# Substitutions in a minibinder against an Oleomonas cavernae pilus chaperone

## The starting design

The starting design is a 92-residue minibinder modelled against the pili assembly chaperone N-terminal domain-containing protein of Oleomonas cavernae. All structures and effects described here come from computation, and none has been measured.

Target sequence: MIEPGARRLVRLSLLEAPTDRERVWRVAFRPMVGETSAEGSALKVLVAYNILVIALPPAPRAEVAARRNGRTLFLENHGNSNALLFDGRQCDAAGGNCRELPSRRLYAGNDWRLELPYDTPAEWRVEVAGKILNNRY

Starting binder sequence: VVFIEIEFEDDDDDGSLRLIFRFSVNDDDDDRPGTVEVVYGDPKNVNIEIILLFDEETKTLLVRIRVSNADDEDKYNDDDLIEVVLVLNLDD

A model of the two together, with the target as the first chain:
């Protein structure tokens, strides 16, 4: 960990471009709580930094396979690149009472299981390598 | 080999946060740095996403940088979302 100061530098090395699937790095910085920080105020706002680096392979693609059993949804990404599912929603059979669904970045080779509010189709916007499509499951 | 440097500069009295992104191919190259300045009144969680895509036809690296000030659940609805796209030449 580099000593604290007014300036911080993070250097990451990407040795080779990915060949067949994405590579993912996570780096987090949490402010070090010193005695002065705790002493100065009853409420002190500390800034946390979260860095996500994803290197996509050439010809990135996500293949999100879905299985349904009633209100249970299983998603698997068989592609080589992550799929970001966001703006999810599901409505009842009459098309009303719509519910927001959780967002998830589904990395290549990962799966996601969730319980849905209804047994109707669930919709998300899905971003893969900057392209956004609407998908129903 | 691609190097990513992220420099953080904050001002603890006005909440201004300056992020400087530098990208280079090999240690010897000086590439085009991207500068992202995020100005908050009260920053809490700074989320930085860097997406790299190699374009084989042009031998370039597309860099997409997203900066937001929210926890992960809300980062895509954040009014403070900043996105920068850079294109770097990898052929030396």

The binder docks by pairing strands. Its first strand forms backbone hydrogen bonds with target Arg8, Val10, Leu12 and Leu14, while its fourth strand and the preceding loop do so along target Ala48 to Leu56. Binder Ile6 and Ile48 rest on target Ile51, and binder Phe8, Leu17 and Val46 on target Tyr49. Salt bridges join binder Glu5, Glu7, Glu49 and Arg66 to target Arg11, Arg7, Arg105 and Glu127, respectively.

Each mutant is built from and compared with the template, the best design so far. All substitutions are in the binder.

## Glu5Asp + Arg66Thr

Glu5Asp + Arg66Thr is expected to weaken binding. The shorter Asp5 keeps the first strand's salt bridge to target Arg11 but no longer reaches target Leu9. Thr66 removes a positive charge near target Arg105, but also the salt bridge to target Glu127. Either loss could matter, and the starting design remains the template.

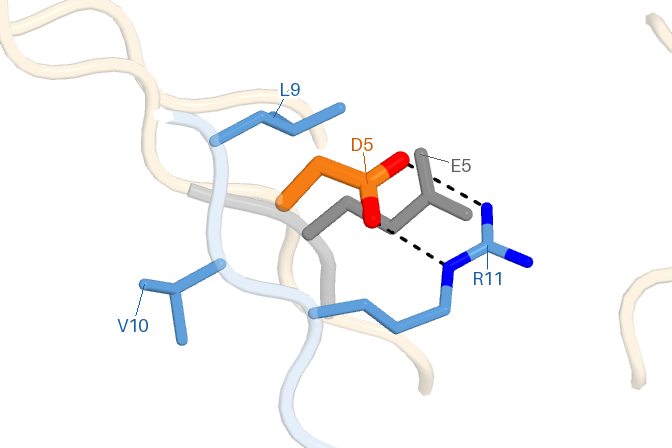
Glu5Asp beside target Leu9, Val10 and Arg11, with the old side chain gray, the new one orange and the target blue. Dashes in these pictures mark polar contacts in a single prediction; the text goes by what most predictions agree on, which may be fewer bonds.

## Asp10Glu + Val46Ile

In the Asp10Glu + Val46Ile mutant, the predicted bond with the target is stronger than in the template. Asp10, at the end of the first strand, only grazes target Ala6, whereas Glu10 forms a backbone hydrogen bond with it. Ile46 keeps valine's contacts, and its extra carbon may cover target Tyr49 more fully. Neither effect is isolated, and both substitutions pass into the new template.

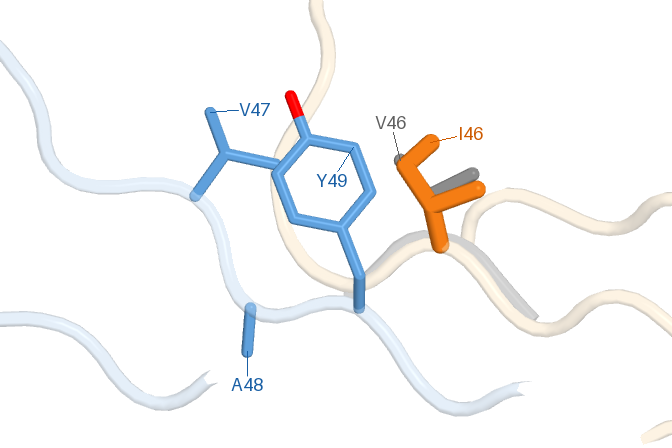
Val46Ile beside target Val47, Ala48 and Tyr49.

## Ile4Phe + Asp12Glu + Leu52Lys

Ile4Phe + Asp12Glu + Leu52Lys likely disfavors complex formation strongly, and no reliable binding mode emerges. In the template, Ile4 pairs with target Leu12, the loop residue Asp12 bonds to the backbone of target Gly5, and Leu52 lies against target Leu14 and Ala55. A bulky ring at position 4 or a charge in the nonpolar surroundings of position 52 could disrupt the fit.

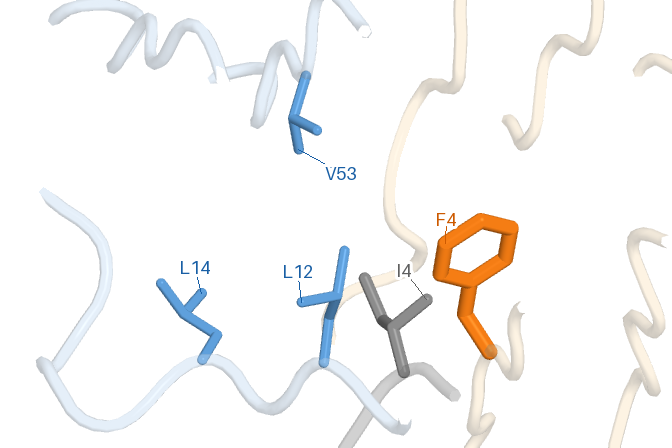
Ile4Phe near target Leu12, Leu14 and Val53.

## Ile4Leu + Arg66Tyr

With Ile4Leu + Arg66Tyr in place, the target is predicted to be engaged far worse than by the template. Leu4 retains the backbone bond to target Leu12 and adds packing against it. Tyr66 touches target Leu84 and trades the salt bridge to target Glu127 for a hydrogen bond, while binder Arg64 takes over the bridge. Binder Asn45 loses its bond to target Asn50, but these changes hardly explain so large a decline.

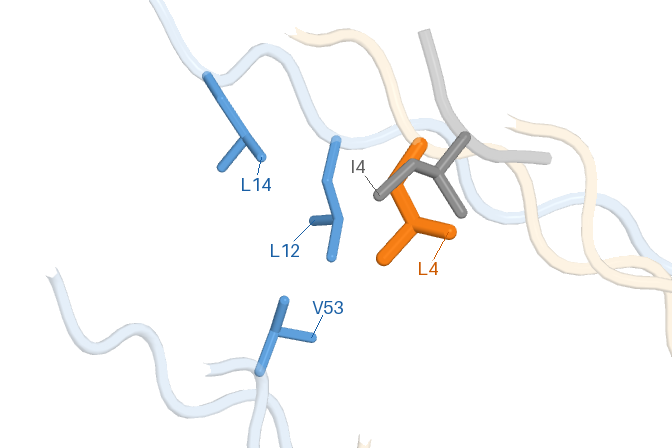
Ile4Leu near target Leu12, Leu14 and Val53.

## Lys44Arg + Ile48Tyr

Lys44Arg + Ile48Tyr is expected to weaken binding greatly, leaving the binder's placement uncertain. Lys44 ordinarily bonds to target Ala48 through its backbone, which arginine could also do. Ile48 pairs with target Asn50 and Leu52 and rests on target Ile51. Crowding by tyrosine in the middle of the fourth strand is a plausible, unproven cause.

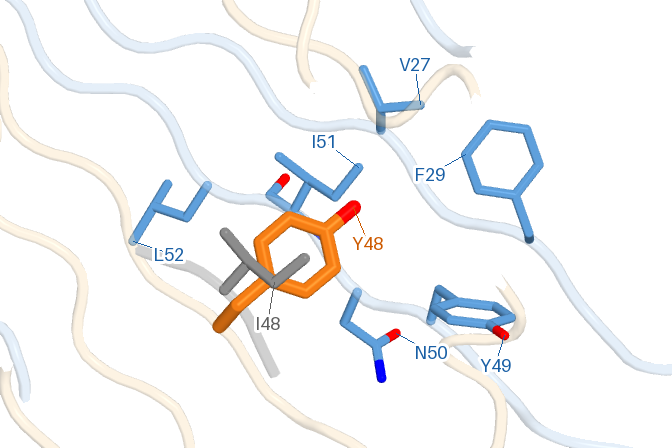
Ile48Tyr laid onto the template's pose, near target Phe29, Tyr49 and Ile51.

## Ile6Val + Asp74Ala

In the Ile6Val + Asp74Ala mutant, the modelled bond is weaker than in the template. Val6 still pairs with target Val10 but, being a carbon shorter, loses contact with target Ile51. Ala74 removes a loop charge near the similarly charged target Asp87. That should be a relief, so the lost packing is the likelier cause.

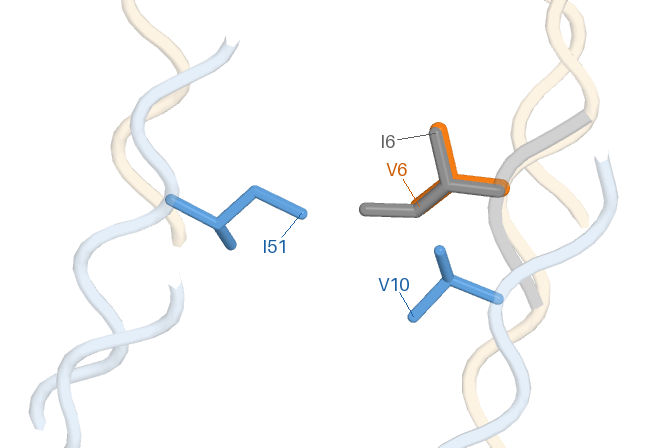
Ile6Val beside target Val10 and Ile51.

## Asp12Tyr + Ile46Tyr

Asp12Tyr + Ile46Tyr likely disfavors complex formation. Tyr12 leaves target Pro4 and Gly5 for target Val45 and Val47. Tyr46 keeps its strand pairing and also reaches target Val47, which binder Pro43 no longer touches. Binder Glu9 and Glu10 gain salt bridges to target Arg7 and Arg8, so the contacts offer no clear explanation.

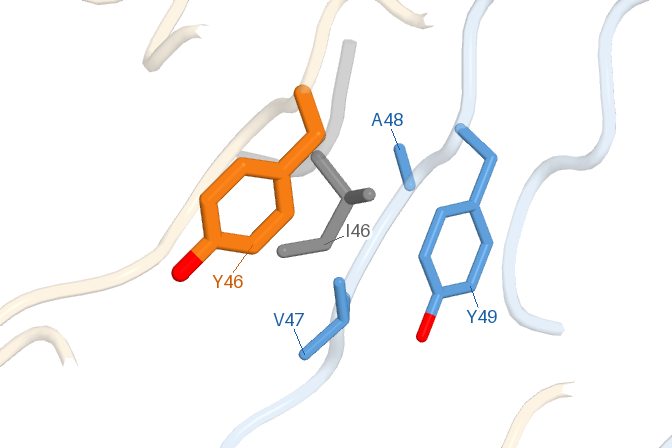
Ile46Tyr beside target Val47, Ala48 and Tyr49.

## Ile4Trp + Ile46Tyr + Asn47Thr

With Ile4Trp + Ile46Tyr + Asn47Thr in place, predicted engagement is far worse than by the template, and no dependable complex forms. Both pairing strands exchange an isoleucine for a large ring, and Asn47, which hydrogen-bonds to target Asn50, is replaced. Since the previous mutant docks with Tyr46, suspicion falls on Trp4, Thr47 or the combination.

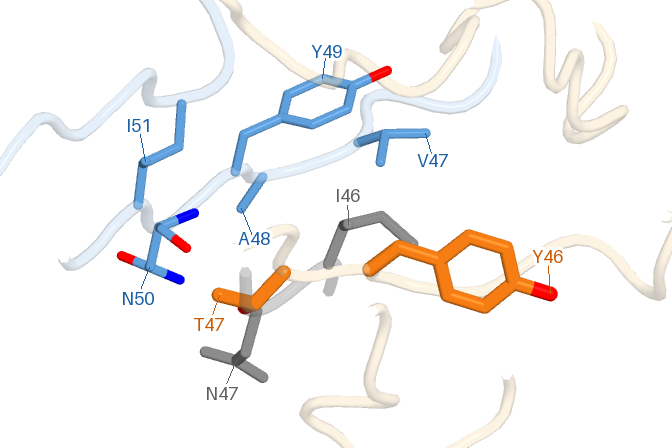
Ile46Tyr + Asn47Thr laid onto the template's pose, along target Val47 to Ile51.

## Val2Ala + Phe3Pro + Glu10Lys

Val2Ala + Phe3Pro + Glu10Lys is expected to weaken binding. Ala2 loses both the backbone bond and the packing with target Leu14. Pro3 only brushes target Ser13, where phenylalanine packs, and proline suits strands poorly. Lys10 keeps the bond to target Ala6 and gains contacts along target Ile2 to Gly5, which apparently cannot offset fraying at the strand's other end.

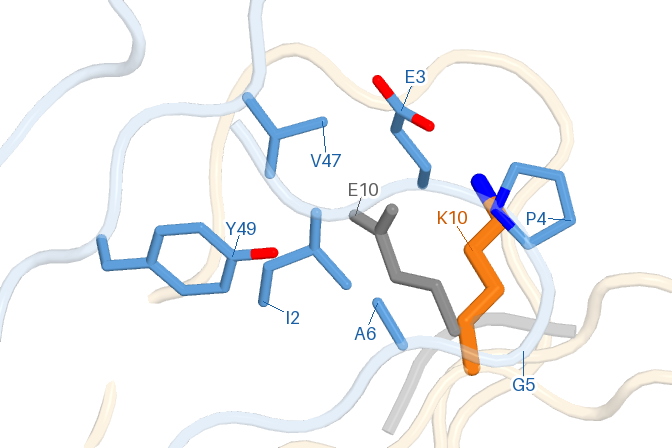
Glu10Lys near target Ile2 to Ala6, Val47 and Tyr49.

## Phe3Ile + Glu37Val

In the Phe3Ile + Glu37Val mutant, the predicted bond is about as strong as in the template. Ile3 lies against target Arg11 instead of Ser13, suggesting that the ring is dispensable. Position 37, in the third strand, makes no persistent target contact with either side chain. Neither substitution is carried forward from this mutant.

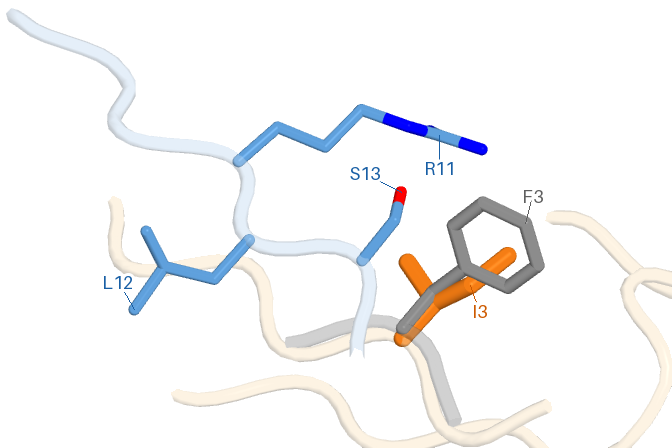
Phe3Ile beside target Arg11, Leu12 and Ser13.

## Ile4Pro + Ile51Pro

Ile4Pro + Ile51Pro likely disfavors complex formation severely, and the model finds no convincing arrangement. Proline lacks the amide hydrogen used in strand pairing and restricts the backbone. Here it enters both pairing strands, replacing Ile4 opposite target Leu12 and Ile51 beside target Leu56, and could distort either.

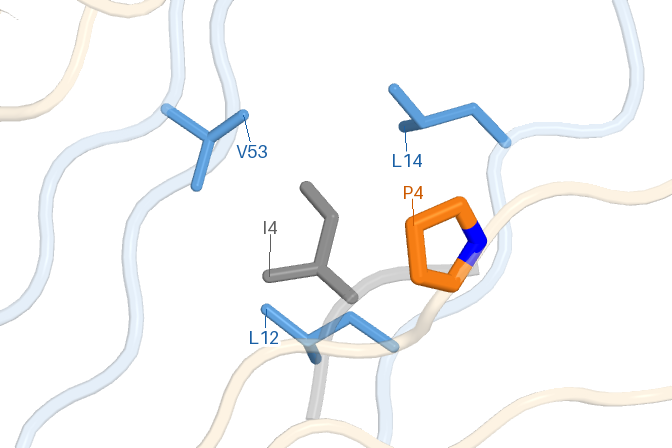
Ile4Pro laid onto the template's pose, near target Leu12, Leu14 and Val53.

## Phe3Val + Leu17Ile

With Phe3Val + Leu17Ile in place, the target is predicted to be engaged about as well as by the template, which is retained. Val3 shifts from target Ser13 to Arg11, and Ile17 preserves the second strand's contact with target Tyr49. Binder Glu9 gains a salt bridge to target Arg7, while binder Asp12 loses its bond to target Gly5. Both conservative exchanges appear tolerated.

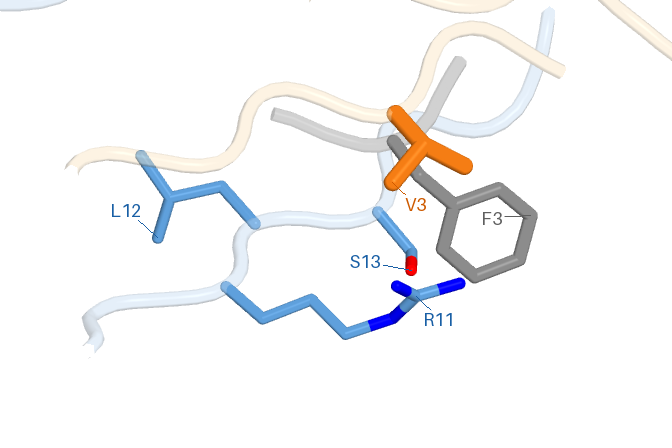
Phe3Val beside target Arg11, Leu12 and Ser13.

## Glu10Trp + Ile48Val

Glu10Trp + Ile48Val is expected to weaken binding. Trp10 settles against target Gly5 and Val47 but gives up the backbone bond to target Ala6, and binder Phe8 loses contact with target Val10. Val48 keeps isoleucine's contacts. The tryptophan may therefore be unsettling the first strand, although looser packing by valine cannot be excluded.

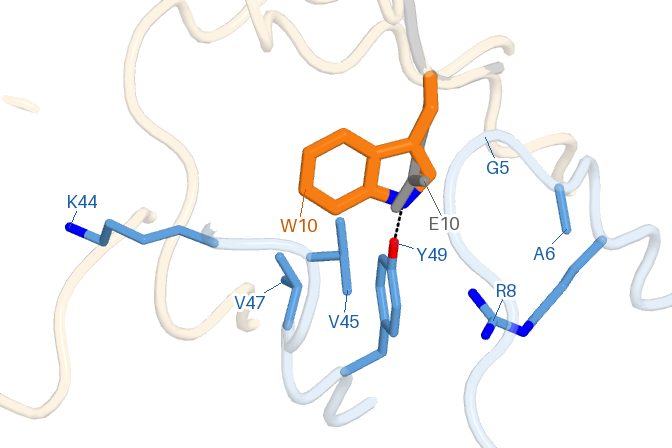
Glu10Trp near target Gly5, Ala6, Arg8, Val47 and Tyr49.

## Phe3Thr + Lys44Phe + Ile48Tyr

In the Phe3Thr + Lys44Phe + Ile48Tyr mutant, the modelled bond is far weaker than in the template, with no trustworthy docking geometry. Position 3 becomes polar near target Ser13, and the loop beside target Ala48 gains a ring. Tyr48 may again crowd target Ile51, but both mutants carrying it also replace Lys44, so the two effects cannot be separated.

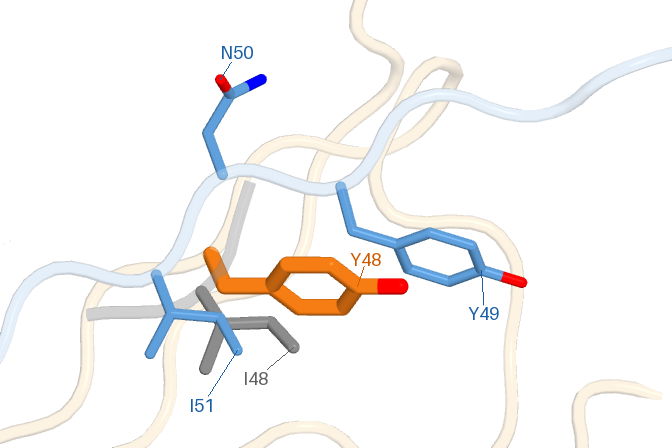
Ile48Tyr laid onto the template's pose, beside target Tyr49, Asn50 and Ile51.

## Ile6Thr + Lys44Thr + Ile50Ala

Ile6Thr + Lys44Thr + Ile50Ala likely disfavors complex formation strongly, and the binder finds no well-defined position. Thr6 puts a hydroxyl where isoleucine meets target Ile51, and Ala50 removes most of the side chain that rests on target Val53. Depleted hydrophobic packing on both strands is a reasonable explanation, though Lys44 is also replaced once more.

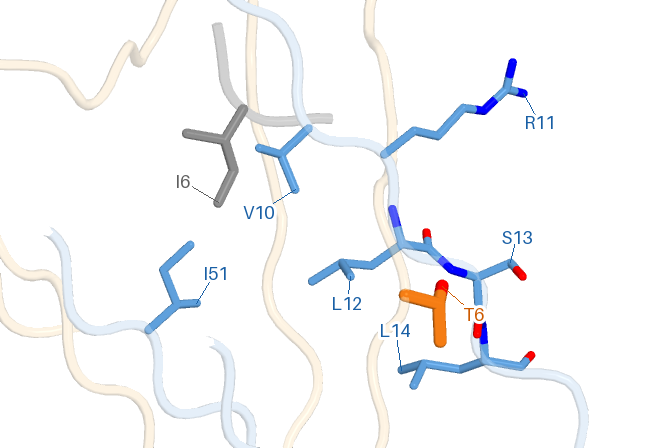
Ile6Thr laid onto the template's pose, near target Val10 to Leu14 and Ile51.

## Val1Gly + Phe3Ile + Asn77Lys

With Val1Gly + Phe3Ile + Asn77Lys in place, the target is predicted to be engaged far better than by the template, and all three are kept. Gly1 gives up target Leu15 and only skims target Leu14, Ile3 moves from target Ser13 to Arg11, and loop position 77 still has no lasting target contact. Binder Glu9 gains a salt bridge to target Arg7, while binder Asn47 loses its bond to target Asn50.

Both Ile3 and that bridge appear in earlier mutants without a net benefit, so the contacts leave the size of the gain unexplained. A freer terminus or a less negative binder surface may contribute.

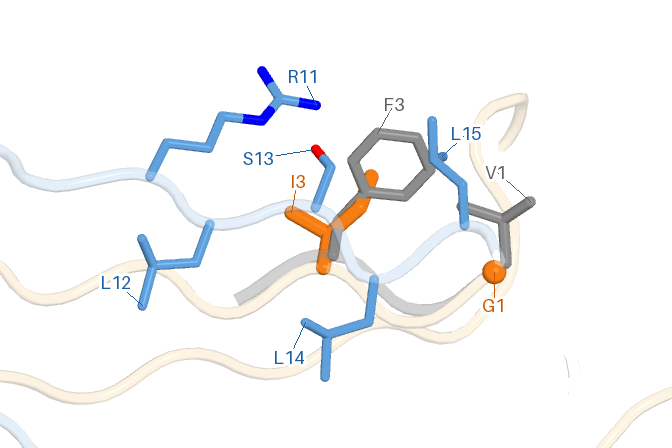
Val1Gly + Phe3Ile beside target Arg11 to Leu15.

## The final design

The best design overall carries Val1Gly + Phe3Ile + Asp10Glu + Val46Ile + Asn77Lys. Its interface is modelled with confidence, and its predicted binding is far better than that of the starting design.

Final binder sequence: GVIIEIEFEEDDDDGSLRLIFRFSVNDDDDDRPGTVEVVYGDPKNINIEIILLFDEETKTLLVRIRVSNADDEDKYKDDDLIEVVLVLNLDD

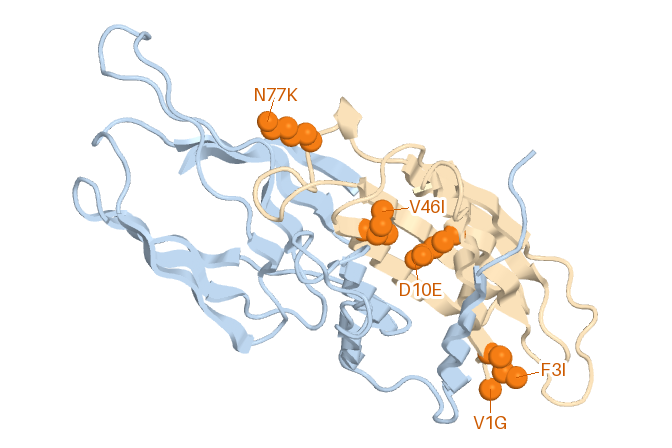
The final complex, with the target pale blue, the binder pale orange and side chains differing from the start as orange spheres.

## What the target asks of a binder

The predictions favor two unbroken strands, with binder positions 2 to 10 paired along target Leu14 to Ala6, and positions 44 to 52 along target Ala48 to Leu56. Branched aliphatic side chains suit these strands: valine at 2, isoleucine at 4, 6, 46, 48 and 50, and leucine at 52. Binder Phe8 and Leu17 add cover for target Tyr49, and position 3 accepts phenylalanine, isoleucine or valine.

Around this core, the favored design places glutamates at binder positions 5, 7, 9 and 49 against target Arg11, Arg7 and Arg105. Binder Glu10 hydrogen-bonds to target Ala6 and Tyr49, and binder Arg66 pairs with target Glu127.

The predictions disfavor mutants that put proline in the pairing strands, add large rings at binder positions 4, 10, 46 or 48, shrink positions 6 or 50, or charge position 52. Every mutant replacing binder Ile4, Lys44 or Arg66 also fares worse. Because substitutions always come in groups, these preferences are inferences about individual positions.